Researcher: The target is an Xcc1710-like domain-containing protein from Gammaproteobacteria.

Target sequence: MKFTLDTVSSVNVIRAYAPGRINVNDRLLHTSFVISAATLIENWTPRRAEDISLESLEVALALEPEILVIGTGAQLQFLDARLSAAIQGRGIGLEVLDTAAACRTYTVLISENRKVAAALLMI

Starting minibinder: QAMSERRFELMIRYLRVMAELGFFFDEDNRKAMRKDIESLQSYVEANGYSEEFSYLLDELLKSLDDPAKFAYLAQQLEDEWAEVKAELRQ

Co-folded model of the target and the binder:
């Protein structure tokens, strides 16, 4: 998919990141969310990386991504190894990054027409 | 957080993608991009990559308010990395 001003409203694109806010197309979001090319799910419930679980990720997994990007907040935090293994065991490519890096990764993967979902902590 | 080669390569692709998206809409985006380019400069210095790499990164910093020039330089940076990567495999 080629990104232009004409296609921005049809695909969810992260256009900017700053602490406490993320610009998705023409919206400014202040809380944690899950995003894919076609879907934006606001008010994602985990508050910290240690709160992330298969249950909290089901909204992202239901999007059936080939790649799941997890943004753990201002700093990189590690997921429980069992959680990581469970996700990868479903055949999903998993990227766990600080939220700024996760936003950049999502934007690159979307621009390259990859089936990506991102679950992003706004911390 | 220390930059890895994988994160470095993603950042090069990100510069090209953001140039295509026209990230020059406001000063916050330019400020964030400046920090991103500076992190690339640090990685290049730490790894001793070519002087052409350093030159291209300097020119990118000077071009944050010139979308066409920035986009051209971002592509040249990606091309230069492909050449450097090929040499490192020898």
């Amino acid at each position: 998919m080629k990104f232009t001003l004409d296609t921005v409203s049809s695909v969810n694109v992260i256009r900017a990141y700053a602490p406490g806010r993320i610009n998705v197309n023409d919206r400014l979001l202040h809380t944690s969310f899950v995003i894919s090319a076609a879907t934006l799910i606001e008010n994602w419930t985990p508050r910290r990386a240690e709160d992330i679980s298969l249950e909290s990720l089901e909204v992202a997994l239901a999007l059936e991504p080939e790649i799941l990007v997890i943004g753990t907040g201002a700093q990189l935090q590690f997921l429980d190894a069992r959680l990581s293994a469970a996700i990868q065991g479903r055949g999903i490519g998993l990227e766990v990054l600080d939220t700024a890096a996760a936003c950049r990764t999502y934007t690159v993967l979307i621009s390259e027409n990859r089936k990506v979902a991102a679950a992003l902590l706004m911390i | 957080q220390a930059m890895s080669e994988r994160r470095f390569e993603l950042m090069i692709r990100y510069l090209r993608v953001m140039a295509e998206l026209g990230f020059f809409f406001d000063e916050d985006n330019r400020k964030a991009m400046r920090k991103d380019i500076e992190s690339l400069q640090s990685y290049v210095e730490a790894n001793g990559y070519s002087e052409e790499f350093s030159y291209l990164l300097d020119e990118l910093l000077k071009s944050l308010d010139d979308p066409a020039k920035f986009a051209y330089l971002a592509q040249q940076l990606e091309d230069e990395w492909a050449e450097v990567k090929a040499e490192l495999r020898q």

Modeller: All structures and binding effects here are computed predictions, so experiments might show something different.

Researcher: Do the binder substitutions L to I at position 10, G to P at 22, F to G at 23 and L to M at 40 make it stickier?

Modeller: Yes, it is predicted to be stickier, and this variant becomes the template. In the binder's first helix, L10 lies against target R104, T105 and V108, whereas I10 only grazes the latter two. In the following loop, P22 gains a backbone hydrogen bond to target R15, which binder L21 now also contacts. Positions 23 and 40 make no lasting contact. A better-seated loop may help, but no substitution is isolated.

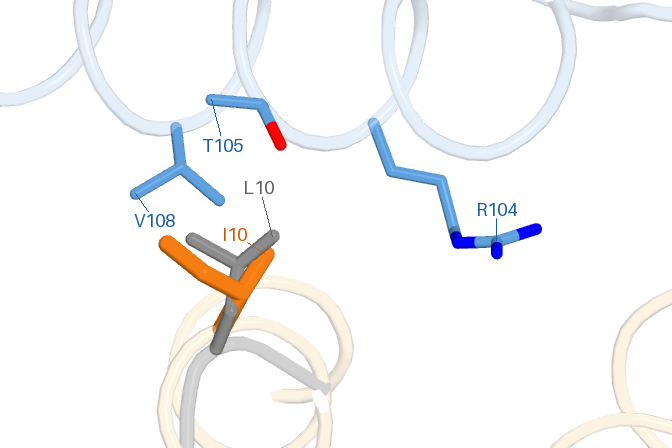
L to I at position 10 beside target R104, T105 and V108, with the old side chain gray, the new one orange and target residues blue. Each close-up shows one of several predicted models, with close polar atoms joined by dashes; the text counts only contacts that most of the models share.

Researcher: Is the variant with Y to E at 14, L to V at 21 and P to W at 22 a poorer binder than the template?

Modeller: Yes, a far poorer one in the prediction. Y14 rests on target R104, T107 and V108. E14 adds a salt bridge to R104 and hydrogen bonds to T105, but loses T107. The binder shifts, with V21 moving to target L5 and T107, and W22 spreading over the region around R15. The new contacts apparently fail to repay the original fit.

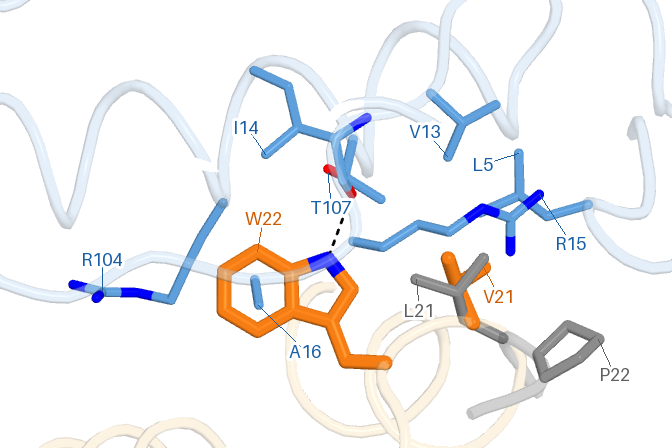
P to W at 22 and L to V at 21 near target L5, R15 and T107, with the old binder laid onto the new pose.

Researcher: Should I worry about S to T at 4, R to M at 7 and F to L at 24?

Modeller: Yes, binding is predicted to worsen. M7 gives up the salt bridge from R7 to target D98 and finds no replacement. L24 sits closer against target R15, but binder L21 loses that contact, and position 4 stays unengaged. The lost bridge is one possible cause.

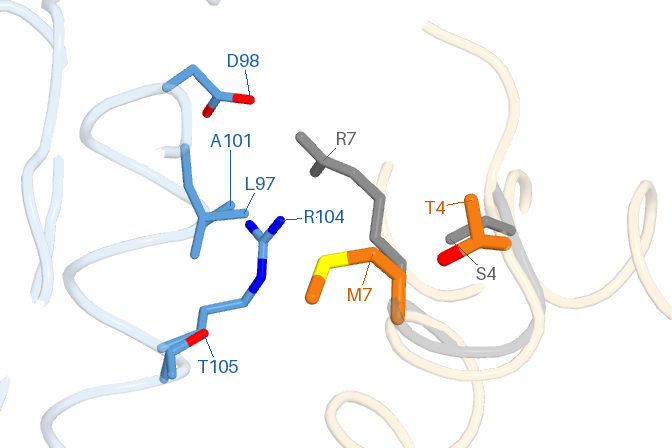
R to M at 7 and S to T at 4, with target L97, D98 and R104.

Researcher: Any binding penalty from R to F at 6, R to M at 7 and M to D at 11?

Modeller: None; the prediction is a bonus, making this the template. The arginines' salt bridges to target E95 and D98 give way to nonpolar contact: F6 covers target E95, L97 and T105, and M7 now reaches L97 and A101. D11 forms a salt bridge with target R104, which M11 merely leaned on, and the like charge of R7 is gone. The trio seems to suit a greasy patch beside a positive charge.

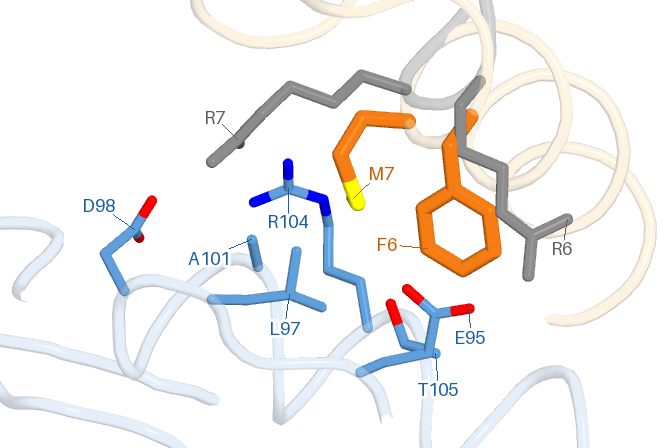
R to M at 7 and R to F at 6, with target E95, L97, D98 and A101.

Researcher: Do D to P at 11, V to E at 17, E to K at 20 and L to R at 21 make it stickier?

Modeller: No, it is predicted to be far less sticky, and no reliable placement emerges. The template's D11 bridge to target R104 and V17 contact with target S111 are at stake, and proline tends to break a helix, but the cause remains uncertain.

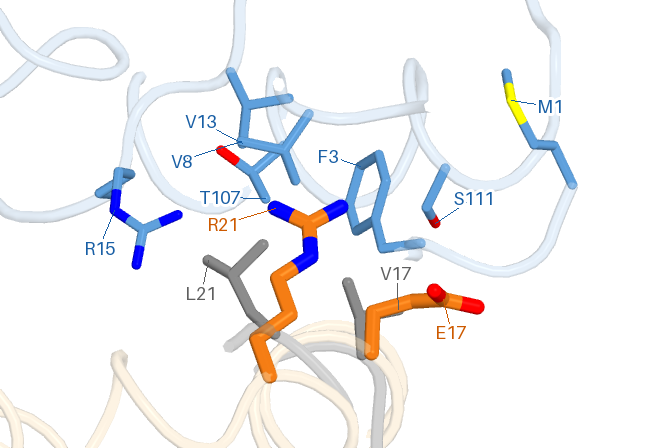
L to R at 21 and V to E at 17 near target R15 and S111, with the variant laid onto the template's pose.

Researcher: Is the variant with F to R at 6, M to S at 7 and I to V at 12 a poorer binder?

Modeller: Yes, it is modelled as much poorer. R6 recovers its salt bridge to target E95, but neither it nor the small S7 covers target L97. Position 12 stays off the interface. I infer that the bridge is worth less than the nonpolar cover.

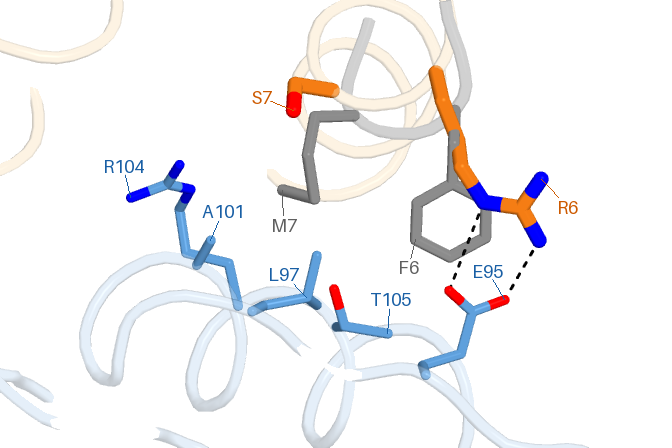
F to R at 6 and M to S at 7, with target E95, L97 and A101.

Researcher: Could I to E at 10, P to H at 22 and D to N at 28 wreck binding?

Modeller: Yes, predicted binding falls sharply, with no trustworthy pose. In the template, I10 meets target T105 and V108, P22 bonds to target R15, and D28 pairs with target R21. Burying a charge at position 10 could be costly, though that is only a guess.

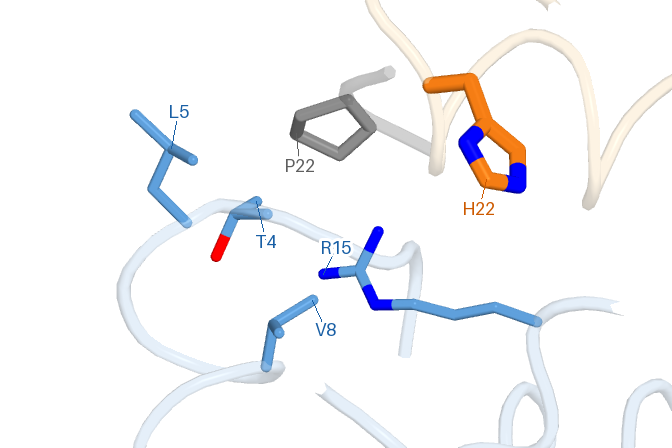
P to H at 22, with target L5, V8 and R15.

Researcher: Any penalty from V to L at 17, P to Y at 22 and D to K at 36?

Modeller: Yes, a large predicted penalty. L17 extends from target S111 to T107 and V108, but Y22 loses the backbone bond to target R15. In the binder's second helix, K36 replaces a salt bridge to target R104 with a nearby like charge, which plausibly repels it.

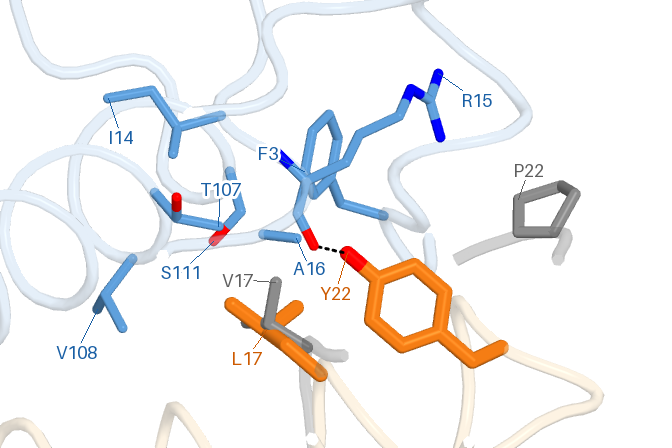
V to L at 17 and P to Y at 22, with target R15, T107, V108 and S111.

Researcher: Do Q to F at 1, R to Y at 16, P to F at 22 and D to Q at 36 make it stickier?

Modeller: No, the model has it less sticky. F1 loses a faint contact with target L76, and Y16 trades one with target E112 for K2. F22 and Q36 still touch target R15 and R104 respectively, but without the hydrogen bond and salt bridge. Touch alone may not replace those.

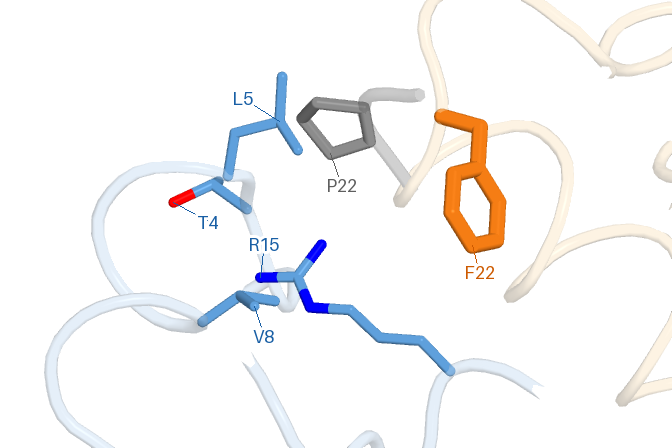
P to F at 22, with target L5, V8 and R15.

Researcher: Is the variant with Q to W at 1, I to Y at 10 and D to W at 11 a poorer binder?

Modeller: Yes, far poorer by prediction. Y10 additionally reaches target L109, while W1 engages nothing. W11 lies against target R104 but cannot offset its charge, and binder D28 loses its bridge to target R21. Extra bulk seems a bad trade for charge pairing.

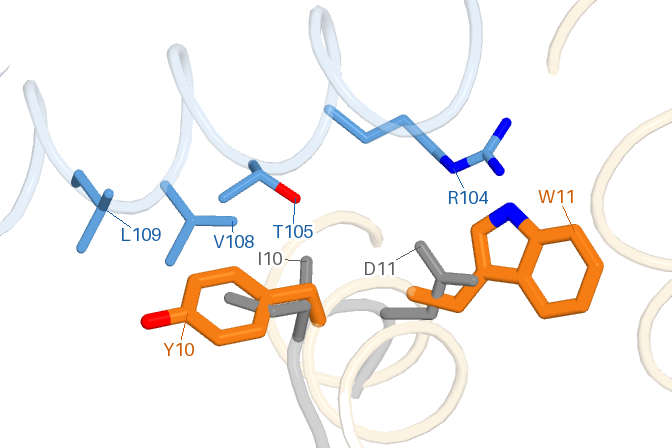
I to Y at 10 and D to W at 11, with target R104, V108 and L109.

Researcher: Should I worry about M to Q at 7, L to Q at 21, P to G at 22 and F to P at 24?

Modeller: No, predicted binding is about the same, and the template stays. Q7 only brushes target L97 and A101, and the three loop positions let go, including the bond to target R15. Binder N29 gains contact with target A16. The contacts don't explain this tolerance, but neither M7 nor P22 looks indispensable.

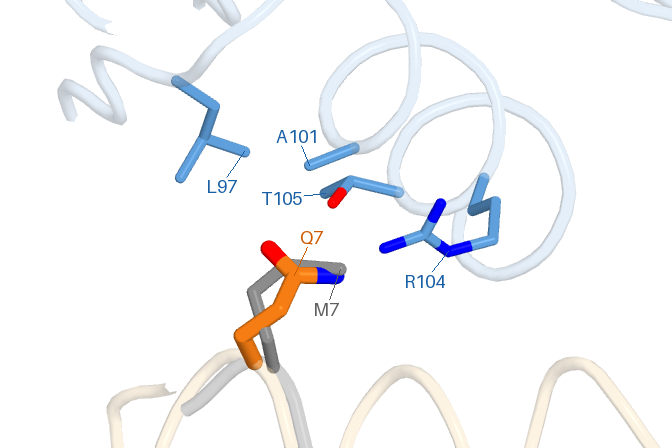
M to Q at 7, with target L97, A101, R104 and T105.

Researcher: Any penalty from D to K at 11, V to F at 17, L to H at 21 and D to T at 36?

Modeller: Yes, a heavy one is predicted. Both salt bridges to target R104 vanish, though T36 hydrogen-bonds to it. F17 adds target T107, H21 disengages, and the binder shifts, pulling F6 off target L97 and T105. Losing the acids may be what unseats it.

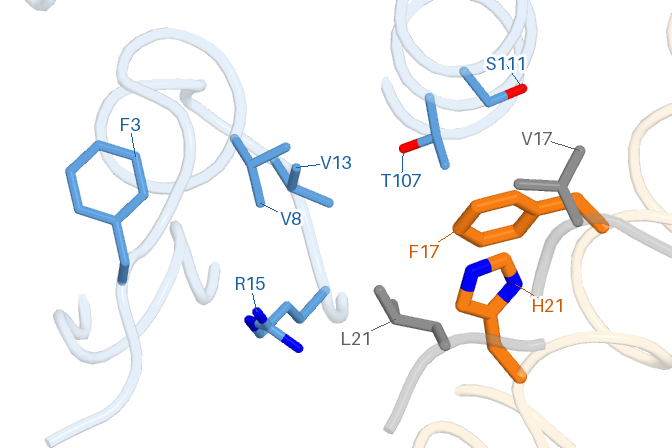
V to F at 17 and L to H at 21, with target R15, T107 and S111.

Researcher: Does A to E at 32 make it stickier?

Modeller: No, it is predicted to be about equally sticky, so A32 stays. The alanine, in the second helix, makes no contact, and E32 only skims target Y17 and P19, probably too lightly to matter.

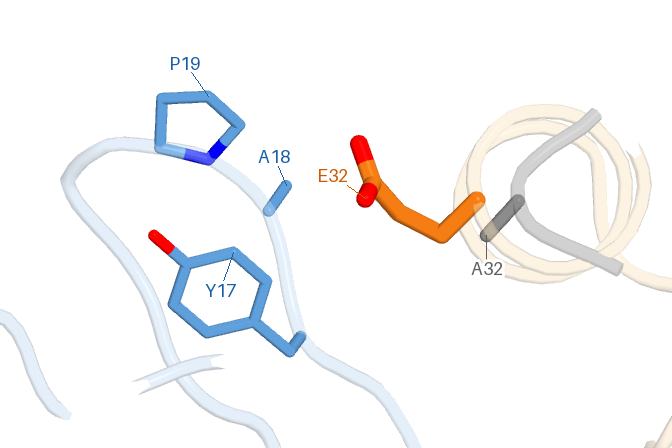
A to E at 32, with target Y17, A18 and P19.

Researcher: Is the variant with I to L at 10, D to Q at 11, Y to W at 14 and L to E at 21 a poorer binder?

Modeller: Yes, it is expected to be much poorer. L10 and W14 keep their predecessors' partners and E21 meets target F3, but neutral Q11 loses the bridge to target R104. The binder shifts, taking F6 off target L97, M7 off A101 and V17 off S111. The lost charge or larger ring could be responsible.

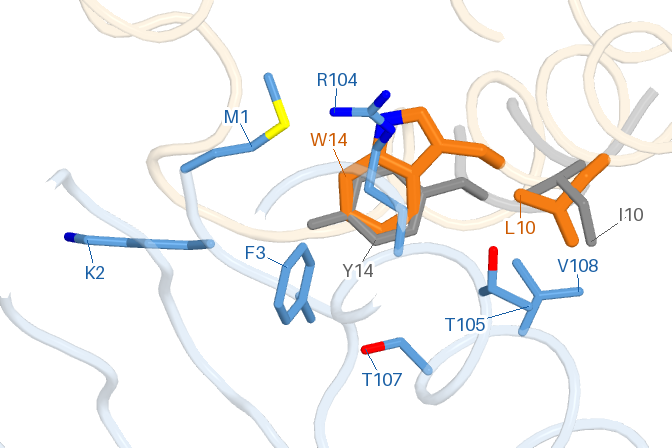
Y to W at 14 and I to L at 10, with target R104, T105, T107 and V108.

Researcher: Might F to L at 24 on its own wreck binding?

Modeller: No, it is predicted to enhance it, and this becomes the template. F24 only grazes target R15, whereas L24 settles against it, perhaps fitting the arginine's nonpolar stem better. Binder P22 gains target L5, though D28 loses its bridge to target R21. This substitution appeared earlier in a losing variant, so its companions or that template probably masked the benefit.

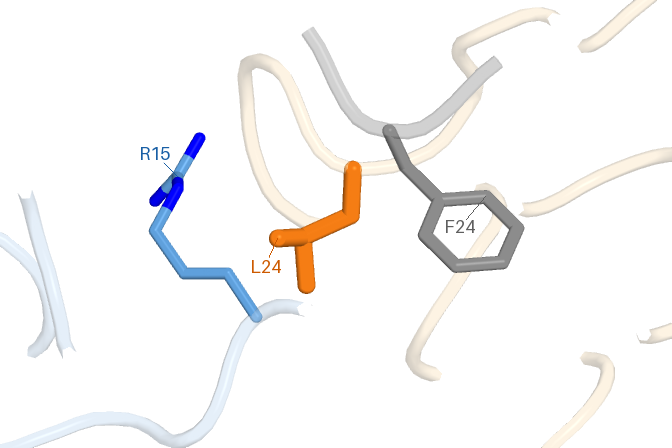
F to L at 24, with target R15.

Researcher: Any penalty from R to Q at 89?

Modeller: None is predicted, and no bonus either, so R89 stays. Neither side chain reaches the target from the binder's fourth helix.

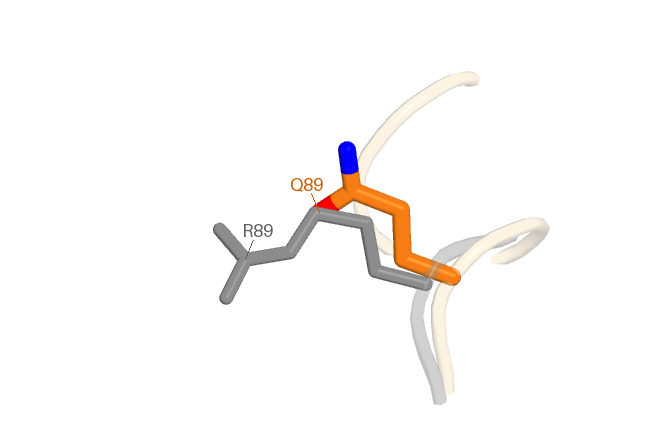
R to Q at 89, with no target residue close enough to draw.

Researcher: Do I to L at 10, Y to N at 14, L to E at 24 and N to E at 29 make it stickier?

Modeller: No, far less sticky in the model. L10 adds target R104, but the small N14 abandons target T107 and V108. E24 leaves target R15, while E29 swaps a hydrogen bond to that residue's backbone for a salt bridge. Binder F6 and M7 also lose contacts. The nonpolar losses probably outweigh the new bridge.

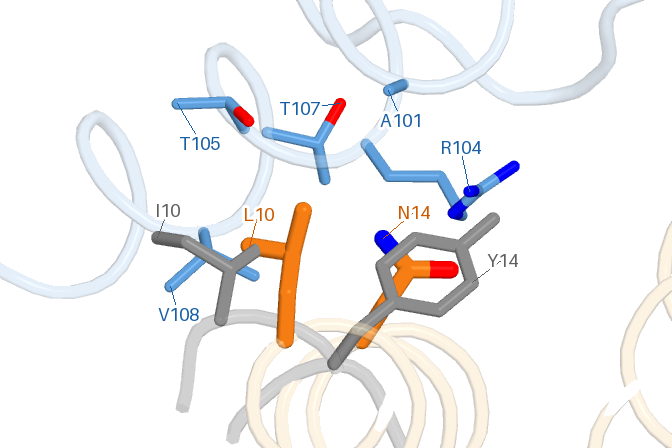
I to L at 10 and Y to N at 14, with target R104, T107 and V108.

Researcher: Is the variant with S to P at 50 a poorer binder?

Modeller: No, it is predicted to be equivalent, and the template is unchanged. This loop position contacts the target with neither residue.

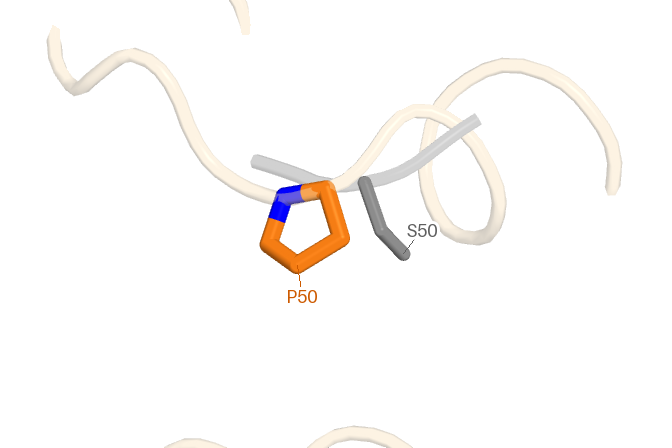
S to P at 50, with no target residue close enough to draw.

Researcher: Should I worry about F to D at 6?

Modeller: Yes, binding is predicted to worsen greatly. D6 loses the ring's contacts with target E95, L97 and T105, and binder M7 slips off L97 too. A short acid cannot cover that patch and may be repelled by E95. This lone substitution shows how much the prediction depends on position 6.

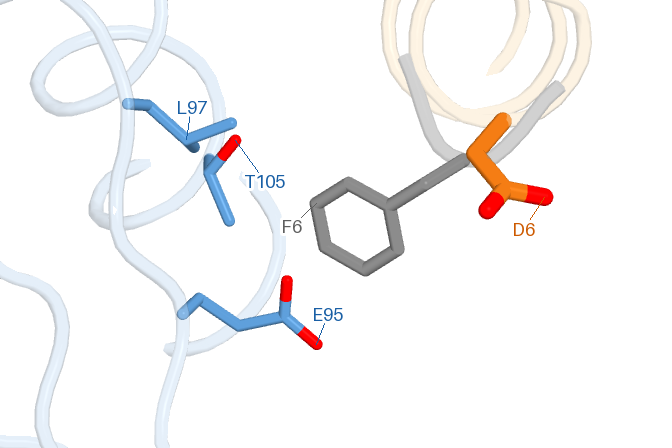
F to D at 6, with target E95, L97 and T105.

Researcher: Which design is best overall, and what does this target want?

Modeller: The best is the template made by F to L at 24. It is predicted to bind far better than the start, with a confidently modelled interface.

Final sequence: QAMSEFMFEIDIRYLRVMAELPGLFDEDNRKAMRKDIESMQSYVEANGYSEEFSYLLDELLKSLDDPAKFAYLAQQLEDEWAEVKAELRQ

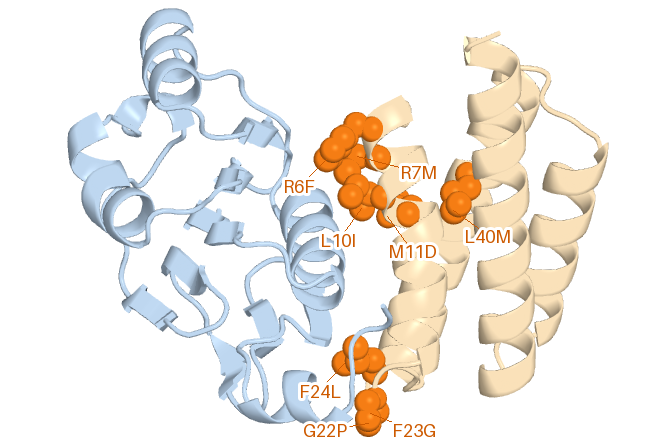
The final complex, with the target pale blue, the binder pale orange and side chains that differ from the start as orange spheres.

Modeller: The predictions favor a first helix with a largely nonpolar face: F6 and M7 over target L97, I10 against target T105 and V108, Y14 across target R104, T107 and V108, and V17 at target S111. They favor acids at binder positions 11 and 36 around target R104, while binder R13 and E20 pair with target E112 and K2. At target R15 they favor leucine at binder position 24, alongside hydrogen bonds from P22, G23 and N29, although the loop tolerates some change.

Avoid a charge at position 6, and be wary of removing either acid or replacing Y14. Only positions 6 and 24 have single-substitution support among these preferences; the rest are inferred from grouped changes. The substitutions at 32, 50 and 89, at or beyond the interface's edge, offer no predicted gain.